Client: My target is acyl carrier protein: MNHVEEQVKKIVEDIYKKKNGGAFQISKSTSLRNDLGFDSFDLAELTVKIEDLFGIDIFENRIVDTFEQIINELTNLRE

My starting binder is this nanobody: QVQLQESGGGLVQAGGSLRLSCAASGNTFSLKVMGWYRQAPGKEREFVAAITRKGSTFYADSVKGRFTISRDNAKNTVYLQMNSLKPEDTAVYYCASEHKAYWGQGTQVTVSS

Predicted structure:
């Protein structure tokens, strides 16, 4: 798992833990909404943390729902 | 540690507009996201809108195009401009922040036909 993936995984895990009190084993296909139960407020929290680290708003004009989709968007926008 | 106070609710005719305010006080240093939920009688509380400190916005499908969320970081205040109001927008509107750990007391919005 590369550095970008590890940083994003940590952010998603932190939001999940604060919401639910436990851990979730995140995989590439893990859905933010359906698997982790994130609502739009949780996605807004994810957005601000990603913007703080990478300077990128991955949800602006995009449909992003899975962990892999987040990583792909960050990789594409930073290239 | 954070107190949220909503204001601006009231009675309005369908097609009208209202602007809600949510002022945050206390330890507001790290408020990254603020937002609005609403709860109609007999229904579960539902998401309405959220805004990040940097200005990114999120809306429920039922309010897109009619409601606009904004914030004034200097005042630690978030606004919800509600246009083209419908009777189905009738609810108590709650402000939320900080991982939904802080909630206001709610402000009633009633839209009459």
């Amino acid at each position: 798992m590369n550095h970008v993936e590890e940083q994003v995984k940590k952010i998603v895990e932190d939001i999940y833990k604060k919401k639910n009190g436990g851990a979730f084993q995140i995989s590439k296909s893990t859905s933010l909404r359906n698997d982790l139960g994130f609502d739009s407020f949780d996605l807004a929290e994810l957005t601000v943390k990603i913007e703080d680290l990478f300077g990128i708003d991955i949800f602006e004009n995009r449909i992003v729902d899975t962990f892999e989709q987040i990583i792909n968007e960050l990789t594409n926008l930073r290239e | 540690q954070v107190q949220l106070q909503e204001s601006g609710g009231g009675l309005v005719q369908a097609g009208g507009s209202l602007r809600l305010s949510c002022a945050a006080s206390g330890n507001t240093f790290s408020l990254k996201v603020m937002g609005w939920y609403r709860q109609a009688p007999g229904k579960e509380r539902e998401f309405v809108a959220a805004i990040t400190r940097k200005g990114s916005t999120f809306y429920a499908d039922s309010v897109k195009g009619r409601f606009t969320i904004s914030r004034d970081n200097a005042k630690n205040t978030v606004y919800l401009q509600m246009n083209s109001l419908k009777p189905e927008d009738t609810a108590v509107y709650y402000c939320a922040s900080e991982h939904k750990a802080y909630w206001g007391q709610g402000t009633q919005v009633t839209v009459s036909s």

Where do they meet?

Consultant: Mainly along a helical stretch of the target, where hydrophobic Phe41, Ala44 and Val48 lie among acidic Asp39, Glu45, Glu51 and Asp52. All three nanobody CDR loops take part, along with framework Tyr37 and Phe47, numbered sequentially along the chain. Every structure and effect here is predicted, with no binding measurements involved. Each candidate is built on the best design so far, the template, and compared with it.

Client: In CDR3, His99 hydrogen-bonds to target Lys18 and Glu45, while Lys100 forms salt bridges with target Asp39 and Asp42. In what direction, if any, would H99S+K100Y move binding?

Consultant: Downward, by prediction. Ser99 keeps hydrogen bonds to target Glu45, but Tyr100 gives up the salt bridges and rests against target Lys19. These particular replacements may suit the loop poorly, though their effects can't be separated.

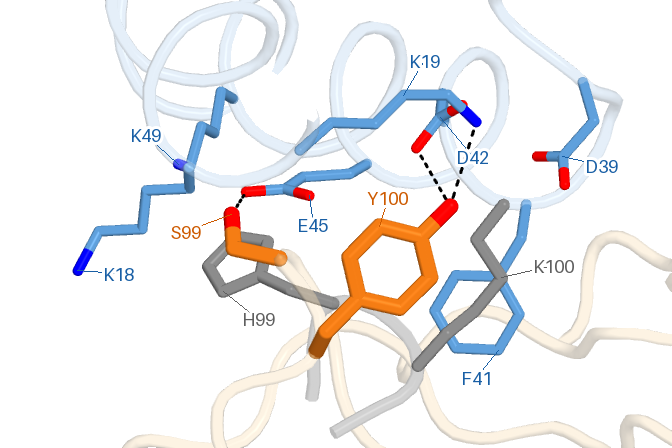
H99S+K100Y near target Lys18, Lys19, Asp39, Asp42 and Glu45, with old side chains gray, new ones orange and target residues blue. Dashes in these pictures mark polar contacts in a single prediction; the text counts only contacts that most of the models share.

Client: In CDR2, Thr52 touches target Ala44 and Val48, and Ser56 hydrogen-bonds to target Glu51 and Asp57. Is T52S+S56A something I'd regret ordering?

Consultant: Probably; predicted binding gets worse. Ser52 gains a hydrogen bond to target Asp52, but Ala56 has no hydroxyl to keep the old bonds, and binder Lys32 loses its salt bridge to that same aspartate. The rearrangement seems to cost more than it returns.

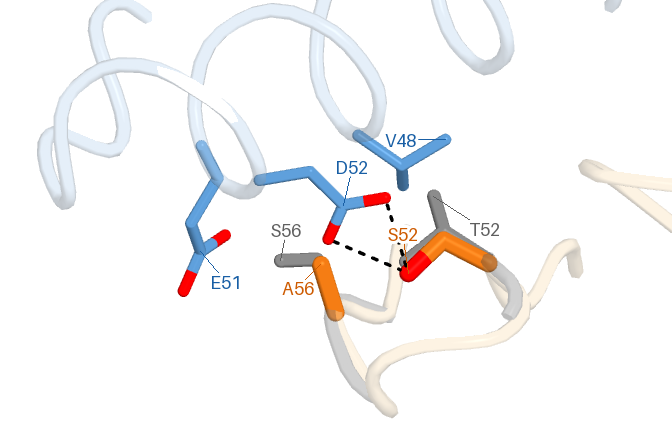
T52S+S56A with target Val48, Glu51 and Asp52, the old binder overlaid on the new pose.

Client: Val33 in CDR1 sits against target Phe41, Ala44 and Glu45. In CDR3, Ser97 grazes that phenylalanine and His99 holds target Lys18 and Glu45. Is V33W+S97V+H99S better, worse or the same as the template?

Consultant: Far worse in the modelling, which finds no reliable bound arrangement. Tryptophan may be too large to lie against the helix, but the other changes could contribute.

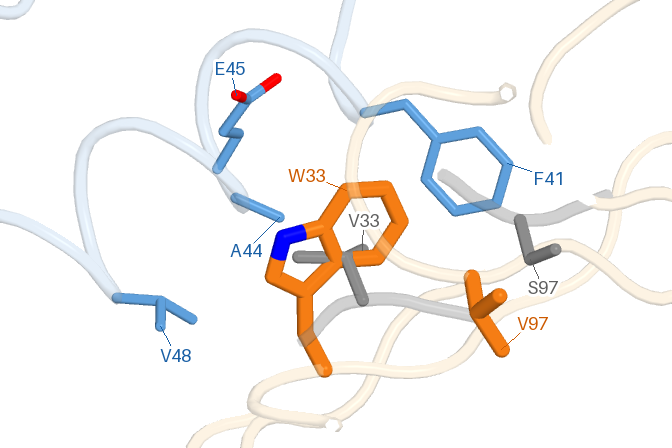
V33W+S97V beside target Phe41, Ala44, Glu45 and Val48.

Client: Hypothetically, would V33M alone, at that same contact with the helix, make binding worse or better?

Consultant: Much worse, as computed. Again the binder can't be placed with confidence. I infer that a long, flexible methionine fits badly where compact valine sits, even though both are hydrophobic.

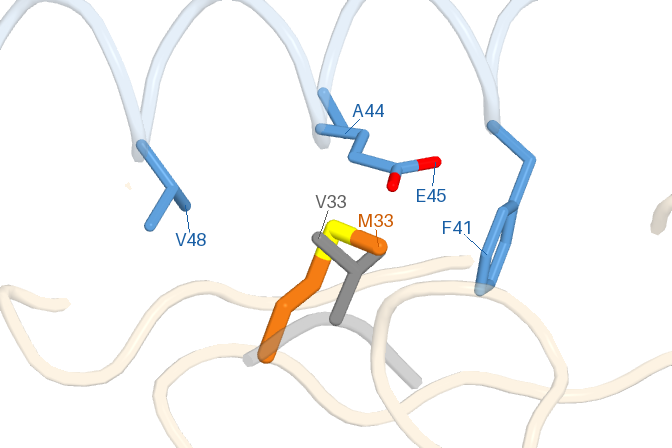
V33M beside target Phe41, Ala44, Glu45 and Val48.

Client: Would V33L, replacing the same valine, bind less well than the template?

Consultant: Yes, it's expected to bind less well. Leu33 still touches target Phe41, Ala44 and Glu45, but binder Thr52 loses target Ala44 and binder Lys54 loses its salt bridge. The extra bulk probably nudges neighbouring contacts out of place.

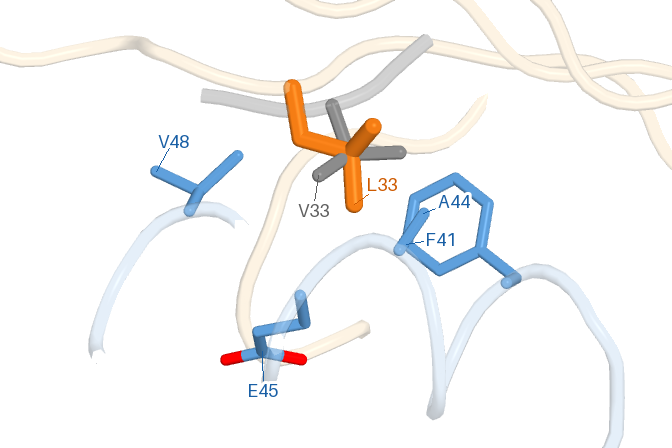
V33L beside target Phe41, Ala44, Glu45 and Val48.

Client: In CDR2, Arg53 has no lasting contact, while Lys54 touches target Glu51 and pairs with target Asp52. Which way, if any, would R53Y+K54R move binding?

Consultant: Upward, by prediction, so this becomes the template. Tyr53 lies against target Val48 and Asp52 and hydrogen-bonds to the latter, while Arg54 keeps the lysine's contacts. A ring tipped with a hydroxyl plausibly suits this border between hydrophobic and acidic surface, although the arginine may share the credit.

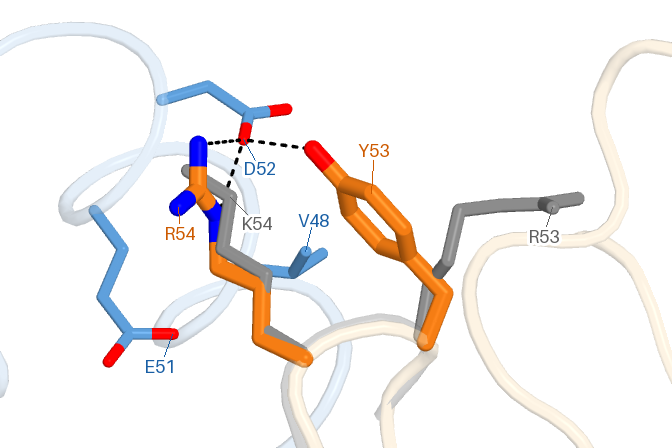
R53Y+K54R with target Val48, Glu51 and Asp52.

Client: Lys32 in CDR1 touches target Val48 and pairs with target Asp52. Binder Thr52 meets target Ala44 and Val48, and binder His99 bonds to target Lys18 and Glu45. Would I regret ordering K32F+T52F+H99Y?

Consultant: Probably; modelled binding gets far worse, and no trustworthy complex emerges. Removing a complementary charge and putting a large ring in threonine's small space are both plausible causes, but no single change is isolated.

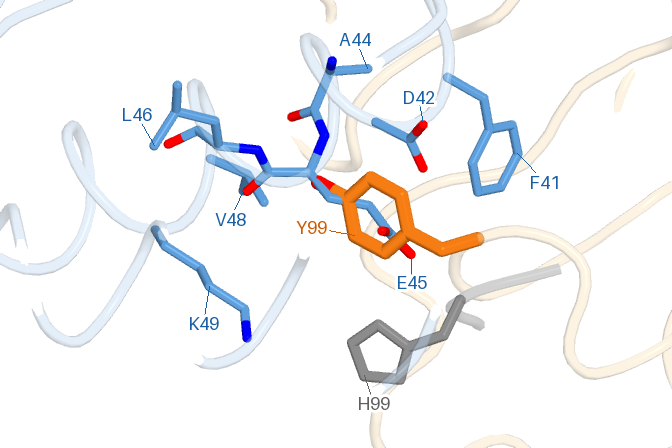
H99Y near target Asp42, Glu45 and Lys49, the candidate overlaid on the earlier design's pose.

Client: Binder Val33 still meets target Phe41, Ala44 and Glu45, and binder Ser56 hydrogen-bonds to target Asp57. Is V33I+S56L better, worse or the same?

Consultant: Worse, as predicted. Ile33 reaches target Val48 as well, but Leu56 only brushes target Thr47 and Asp57, and binder Thr52 loses target Ala44. Leucine offers an acid no polar partner, and isoleucine may crowd its neighbour.

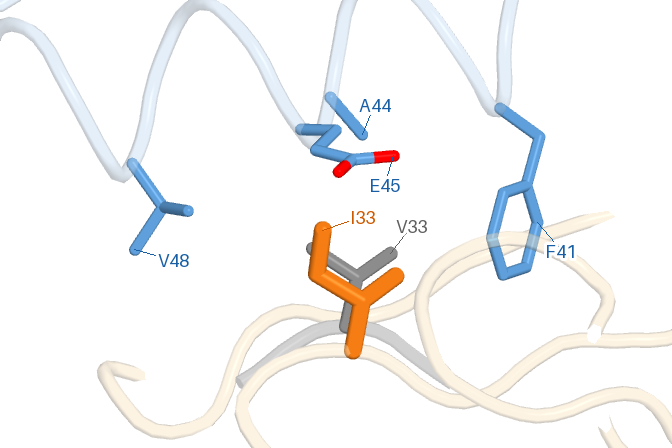
V33I beside target Phe41, Ala44, Glu45 and Val48.

Client: Starting from those same contacts, would V33A+S56T make binding worse or better?

Consultant: Far worse, in the computation, with no dependable placement to inspect. Alanine may leave a hollow against the helix, though threonine's added methyl group could also interfere.

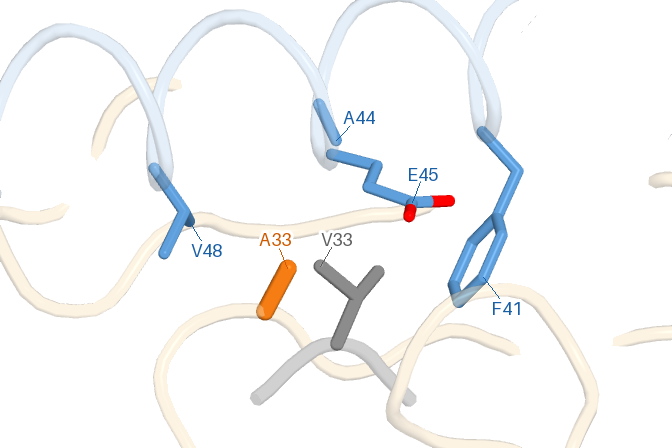
V33A beside target Phe41, Ala44, Glu45 and Val48.

Client: Leu31 in CDR1 has no stable contact. Binder His99 bonds to target Lys18 and Glu45, and binder Lys100 pairs with target Asp39 and Asp42, close to target Lys19. Would L31I+H99R+K100G bind less well than the template?

Consultant: No, it's predicted to bind better, and all three changes carry forward. None of the new residues holds the target steadily. Instead, binder Ala96 settles against target Phe41, while binder Glu98 touches target Glu45 and makes a backbone hydrogen bond to target Lys18. Glycine may let CDR3 reseat while removing repulsion between the lysines, but the contacts don't reveal which change matters.

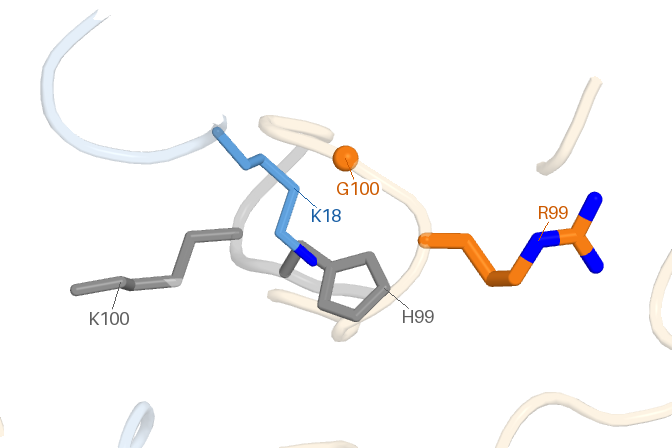
H99R+K100G with target Lys18, the old binder overlaid on the new pose.

Client: In CDR2, Ala50 touches target Phe41, and Phe58 covers target Leu43, Ala44 and Thr47. In what direction would A50S+F58L move binding?

Consultant: Sharply downward, by prediction, leaving no credible binding geometry. Serine may bury a polar group against the target's ring, while leucine probably covers less of the helix.

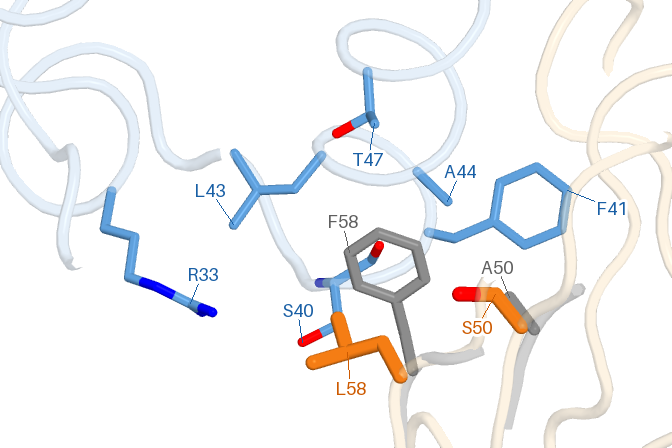
A50S+F58L with target Phe41, Leu43, Ala44 and Thr47, the candidate overlaid on the earlier design's pose.

Client: Binder Arg54 touches target Val48 and Glu51 and pairs with target Asp52. Binder Phe58 covers the patch just described, and Gly100 has no regular partner. Is R54V+F58L+G100L an order I'd regret?

Consultant: Probably; expected binding gets worse. Val54 loses hold of the target, Leu58 keeps only target Ala44, and Leu100 merely skims target Lys18. The missing salt bridge and reduced packing are likely contributors.

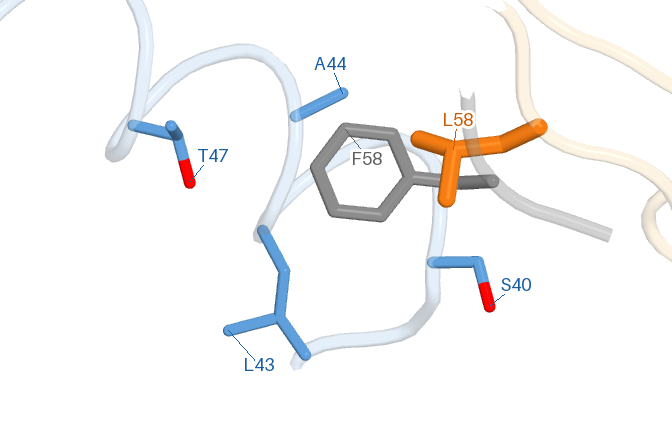
F58L with target Ser40, Leu43, Ala44 and Thr47.

Client: Binder Val33 and Phe58 both lie against the helix around target Ala44, and binder Ser97 grazes target Phe41. Can you tell me whether V33I+F58Y+S97L is better, worse or the same?

Consultant: Worse, as modelled. Ile33 retains valine's contacts and Leu97 adds little, while Tyr58 loses target Leu43 and Thr47. Binder Thr52 again loses target Ala44, as in the other candidates with isoleucine or leucine at position 33. That suggests little spare room here.

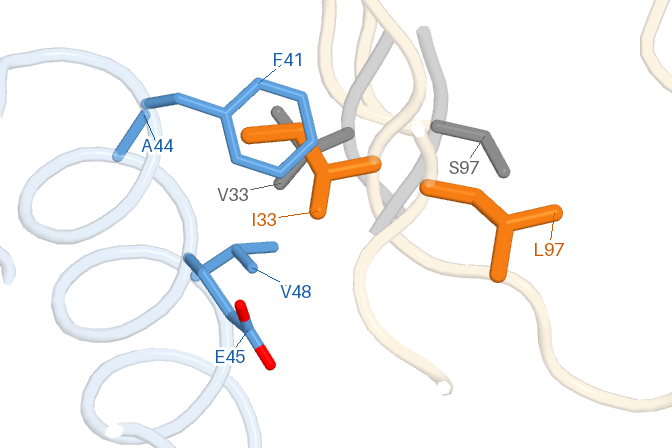
V33I+S97L beside target Phe41, Ala44, Glu45 and Val48.

Client: With binder Ala50 against target Phe41 and binder Arg54 paired with target Asp52, would A50G+R54Y hypothetically be worse or better?

Consultant: Worse, by prediction. Gly50 no longer reaches the target. Tyr54 touches target Val48, Glu51 and Asp52, but offers a hydrogen bond in place of the salt bridge. Losing either the methyl group or the charge could account for it.

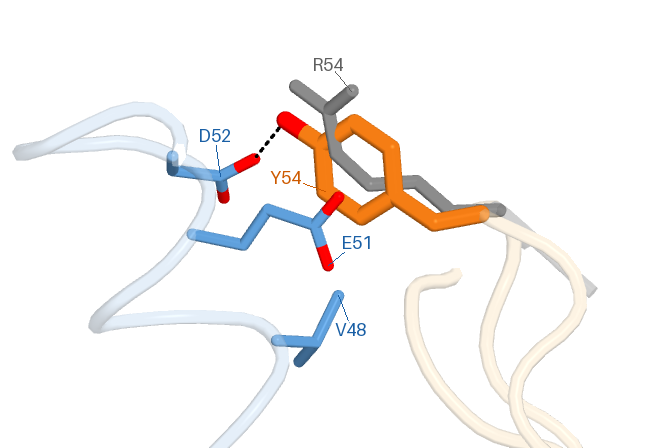
R54Y with target Val48, Glu51 and Asp52.

Client: Binder Tyr53 rests on target Val48 and Asp52, hydrogen-bonding to the aspartate. Would Y53F bind less well than the template?

Consultant: Yes, far less well in the computation. Phe53 keeps target Val48 but loses target Asp52, and binder Arg54 slips off that valine. Only a hydroxyl is removed, so its hydrogen bond probably anchors this part of CDR2.

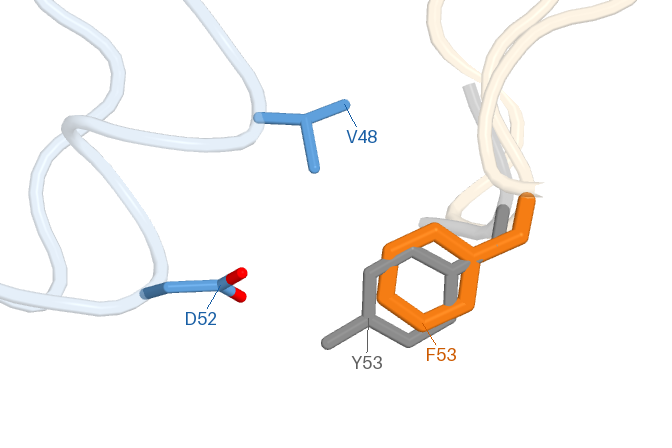
Y53F with target Val48 and Asp52.

Client: In CDR1, Val33 meets target Phe41, Ala44 and Glu45, while its neighbour Met34 scarcely reaches that phenylalanine. Which way would V33F+M34L move binding?

Consultant: Steeply downward, as predicted, and the binder's placement becomes uncertain. A ring at position 33 probably overfills the space, though replacing methionine could also disturb the nanobody's own packing.

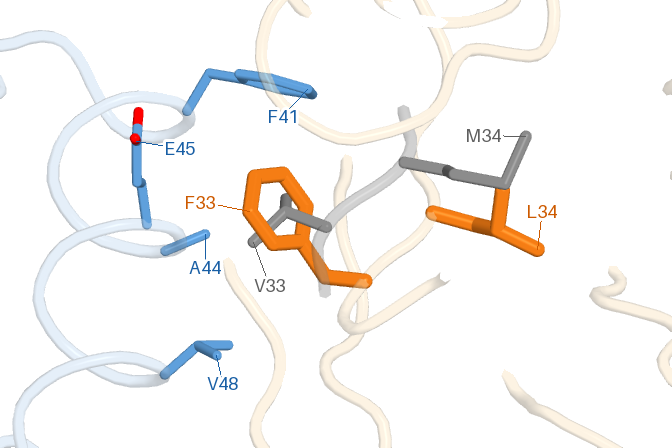
V33F+M34L beside target Phe41, Ala44, Glu45 and Val48.

Client: Take that same valine, plus binder Ser97 with its glancing contact on target Phe41. Would I regret ordering V33Y+S97N?

Consultant: Probably; computed binding gets much worse. There is no reliable complex to read contacts from. Crowding by tyrosine would fit the other large replacements at position 33, while asparagine's part is unresolved.

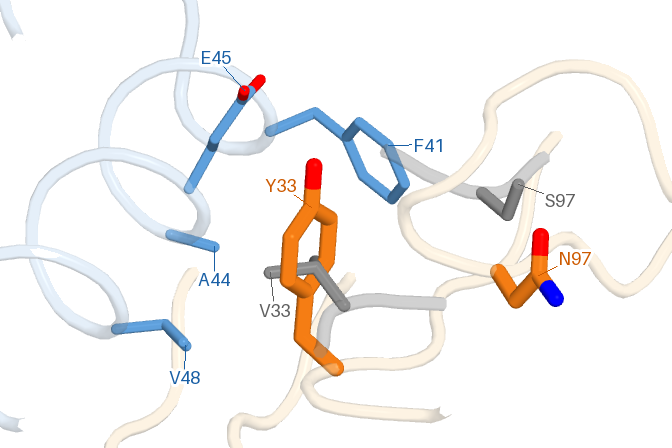
V33Y+S97N beside target Phe41, Ala44, Glu45 and Val48.

Client: In the current template, Ser56 in CDR2 only brushes target Asp57. Is S56R better, worse or the same for binding?

Consultant: Better, by prediction, and it becomes the template. Arg56 forms a salt bridge with target Asp57. Its length and positive charge probably let it engage an acidic loop that serine hardly reaches, and this change stands alone, so the gain belongs to it.

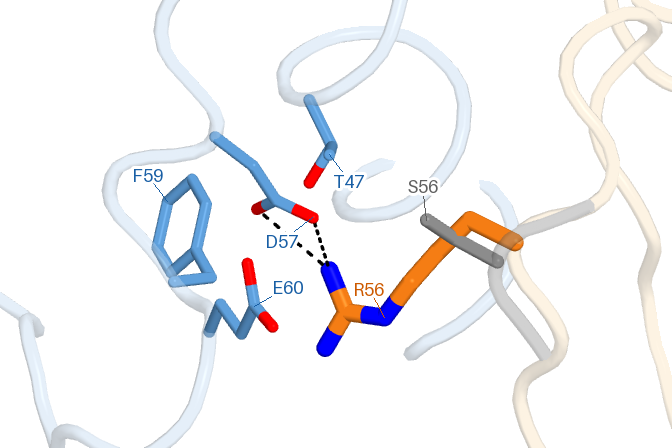
S56R with target Thr47, Asp57, Phe59 and Glu60.

Client: Gly35 in CDR1 lies just within reach of target Phe41. Binder Arg54 touches target Val48 and Glu51 and pairs with target Asp52. Hypothetically, would G35Y+R54K make binding worse or better?

Consultant: Far worse in the modelling, with no convincing bound arrangement. Lysine at position 54 makes the salt bridge in the starting design, so I suspect tyrosine's bulk near target Phe41, although this pair can't establish that.

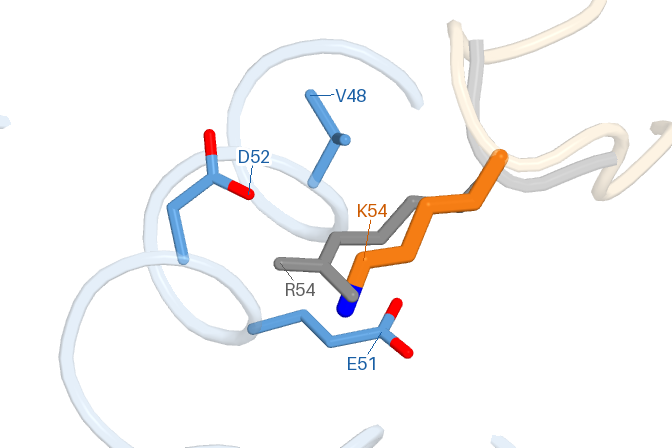
R54K with target Val48, Glu51 and Asp52, the candidate overlaid on the earlier design's pose.

Client: Which design comes out best overall?

Consultant: The one carrying L31I+R53Y+K54R+S56R+H99R+K100G. It is predicted to bind far better than the starting nanobody, with a confidently modelled interface. Its sequence is: QVQLQESGGGLVQAGGSLRLSCAASGNTFSIKVMGWYRQAPGKEREFVAAITYRGRTFYADSVKGRFTISRDNAKNTVYLQMNSLKPEDTAVYYCASERGAYWGQGTQVTVSS

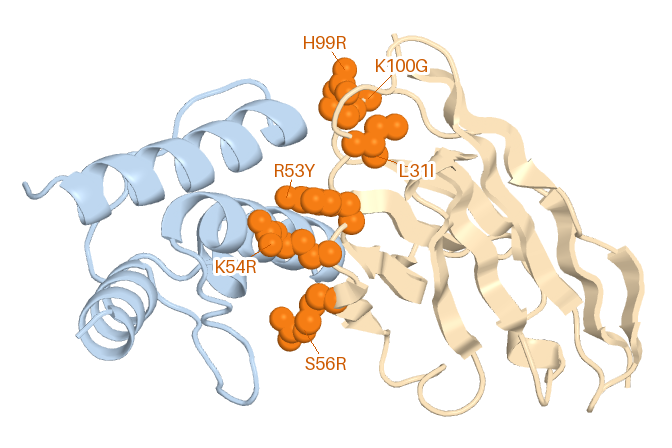
The whole final complex, with the target pale blue, the binder pale orange and side chains that differ from the start as orange spheres.

Client: So what does this target want from a binder?

Consultant: The predictions favor a close hydrophobic fit along the target helix, from Phe41 to Val48. On the binder, that means compact Val33, small Ala50 and Thr52, and aromatic Phe58, with framework Tyr37 and Phe47 also enclosing target Phe41. The evidence is clearest for valine, since the others change only in combinations or not at all.

Around that centre, they favor partners for the target's acids. Binder Lys32 and Arg54 bring positive charge to target Asp52, binder Tyr53 supplies a hydroxyl to the same residue, and binder Arg56 reaches target Asp57. In CDR3, the preferred arrangement makes contact through Ala96 and Glu98, with glycine at 100, even at the price of the original salt bridges.

They argue against resizing binder Val33, adding bulk at position 35 or 52, replacing Phe58, removing the charge at 54 or stripping the hydroxyl from Tyr53. Larger side chains appear most useful at the edge of the site, where they can reach an acidic partner without crowding the helix.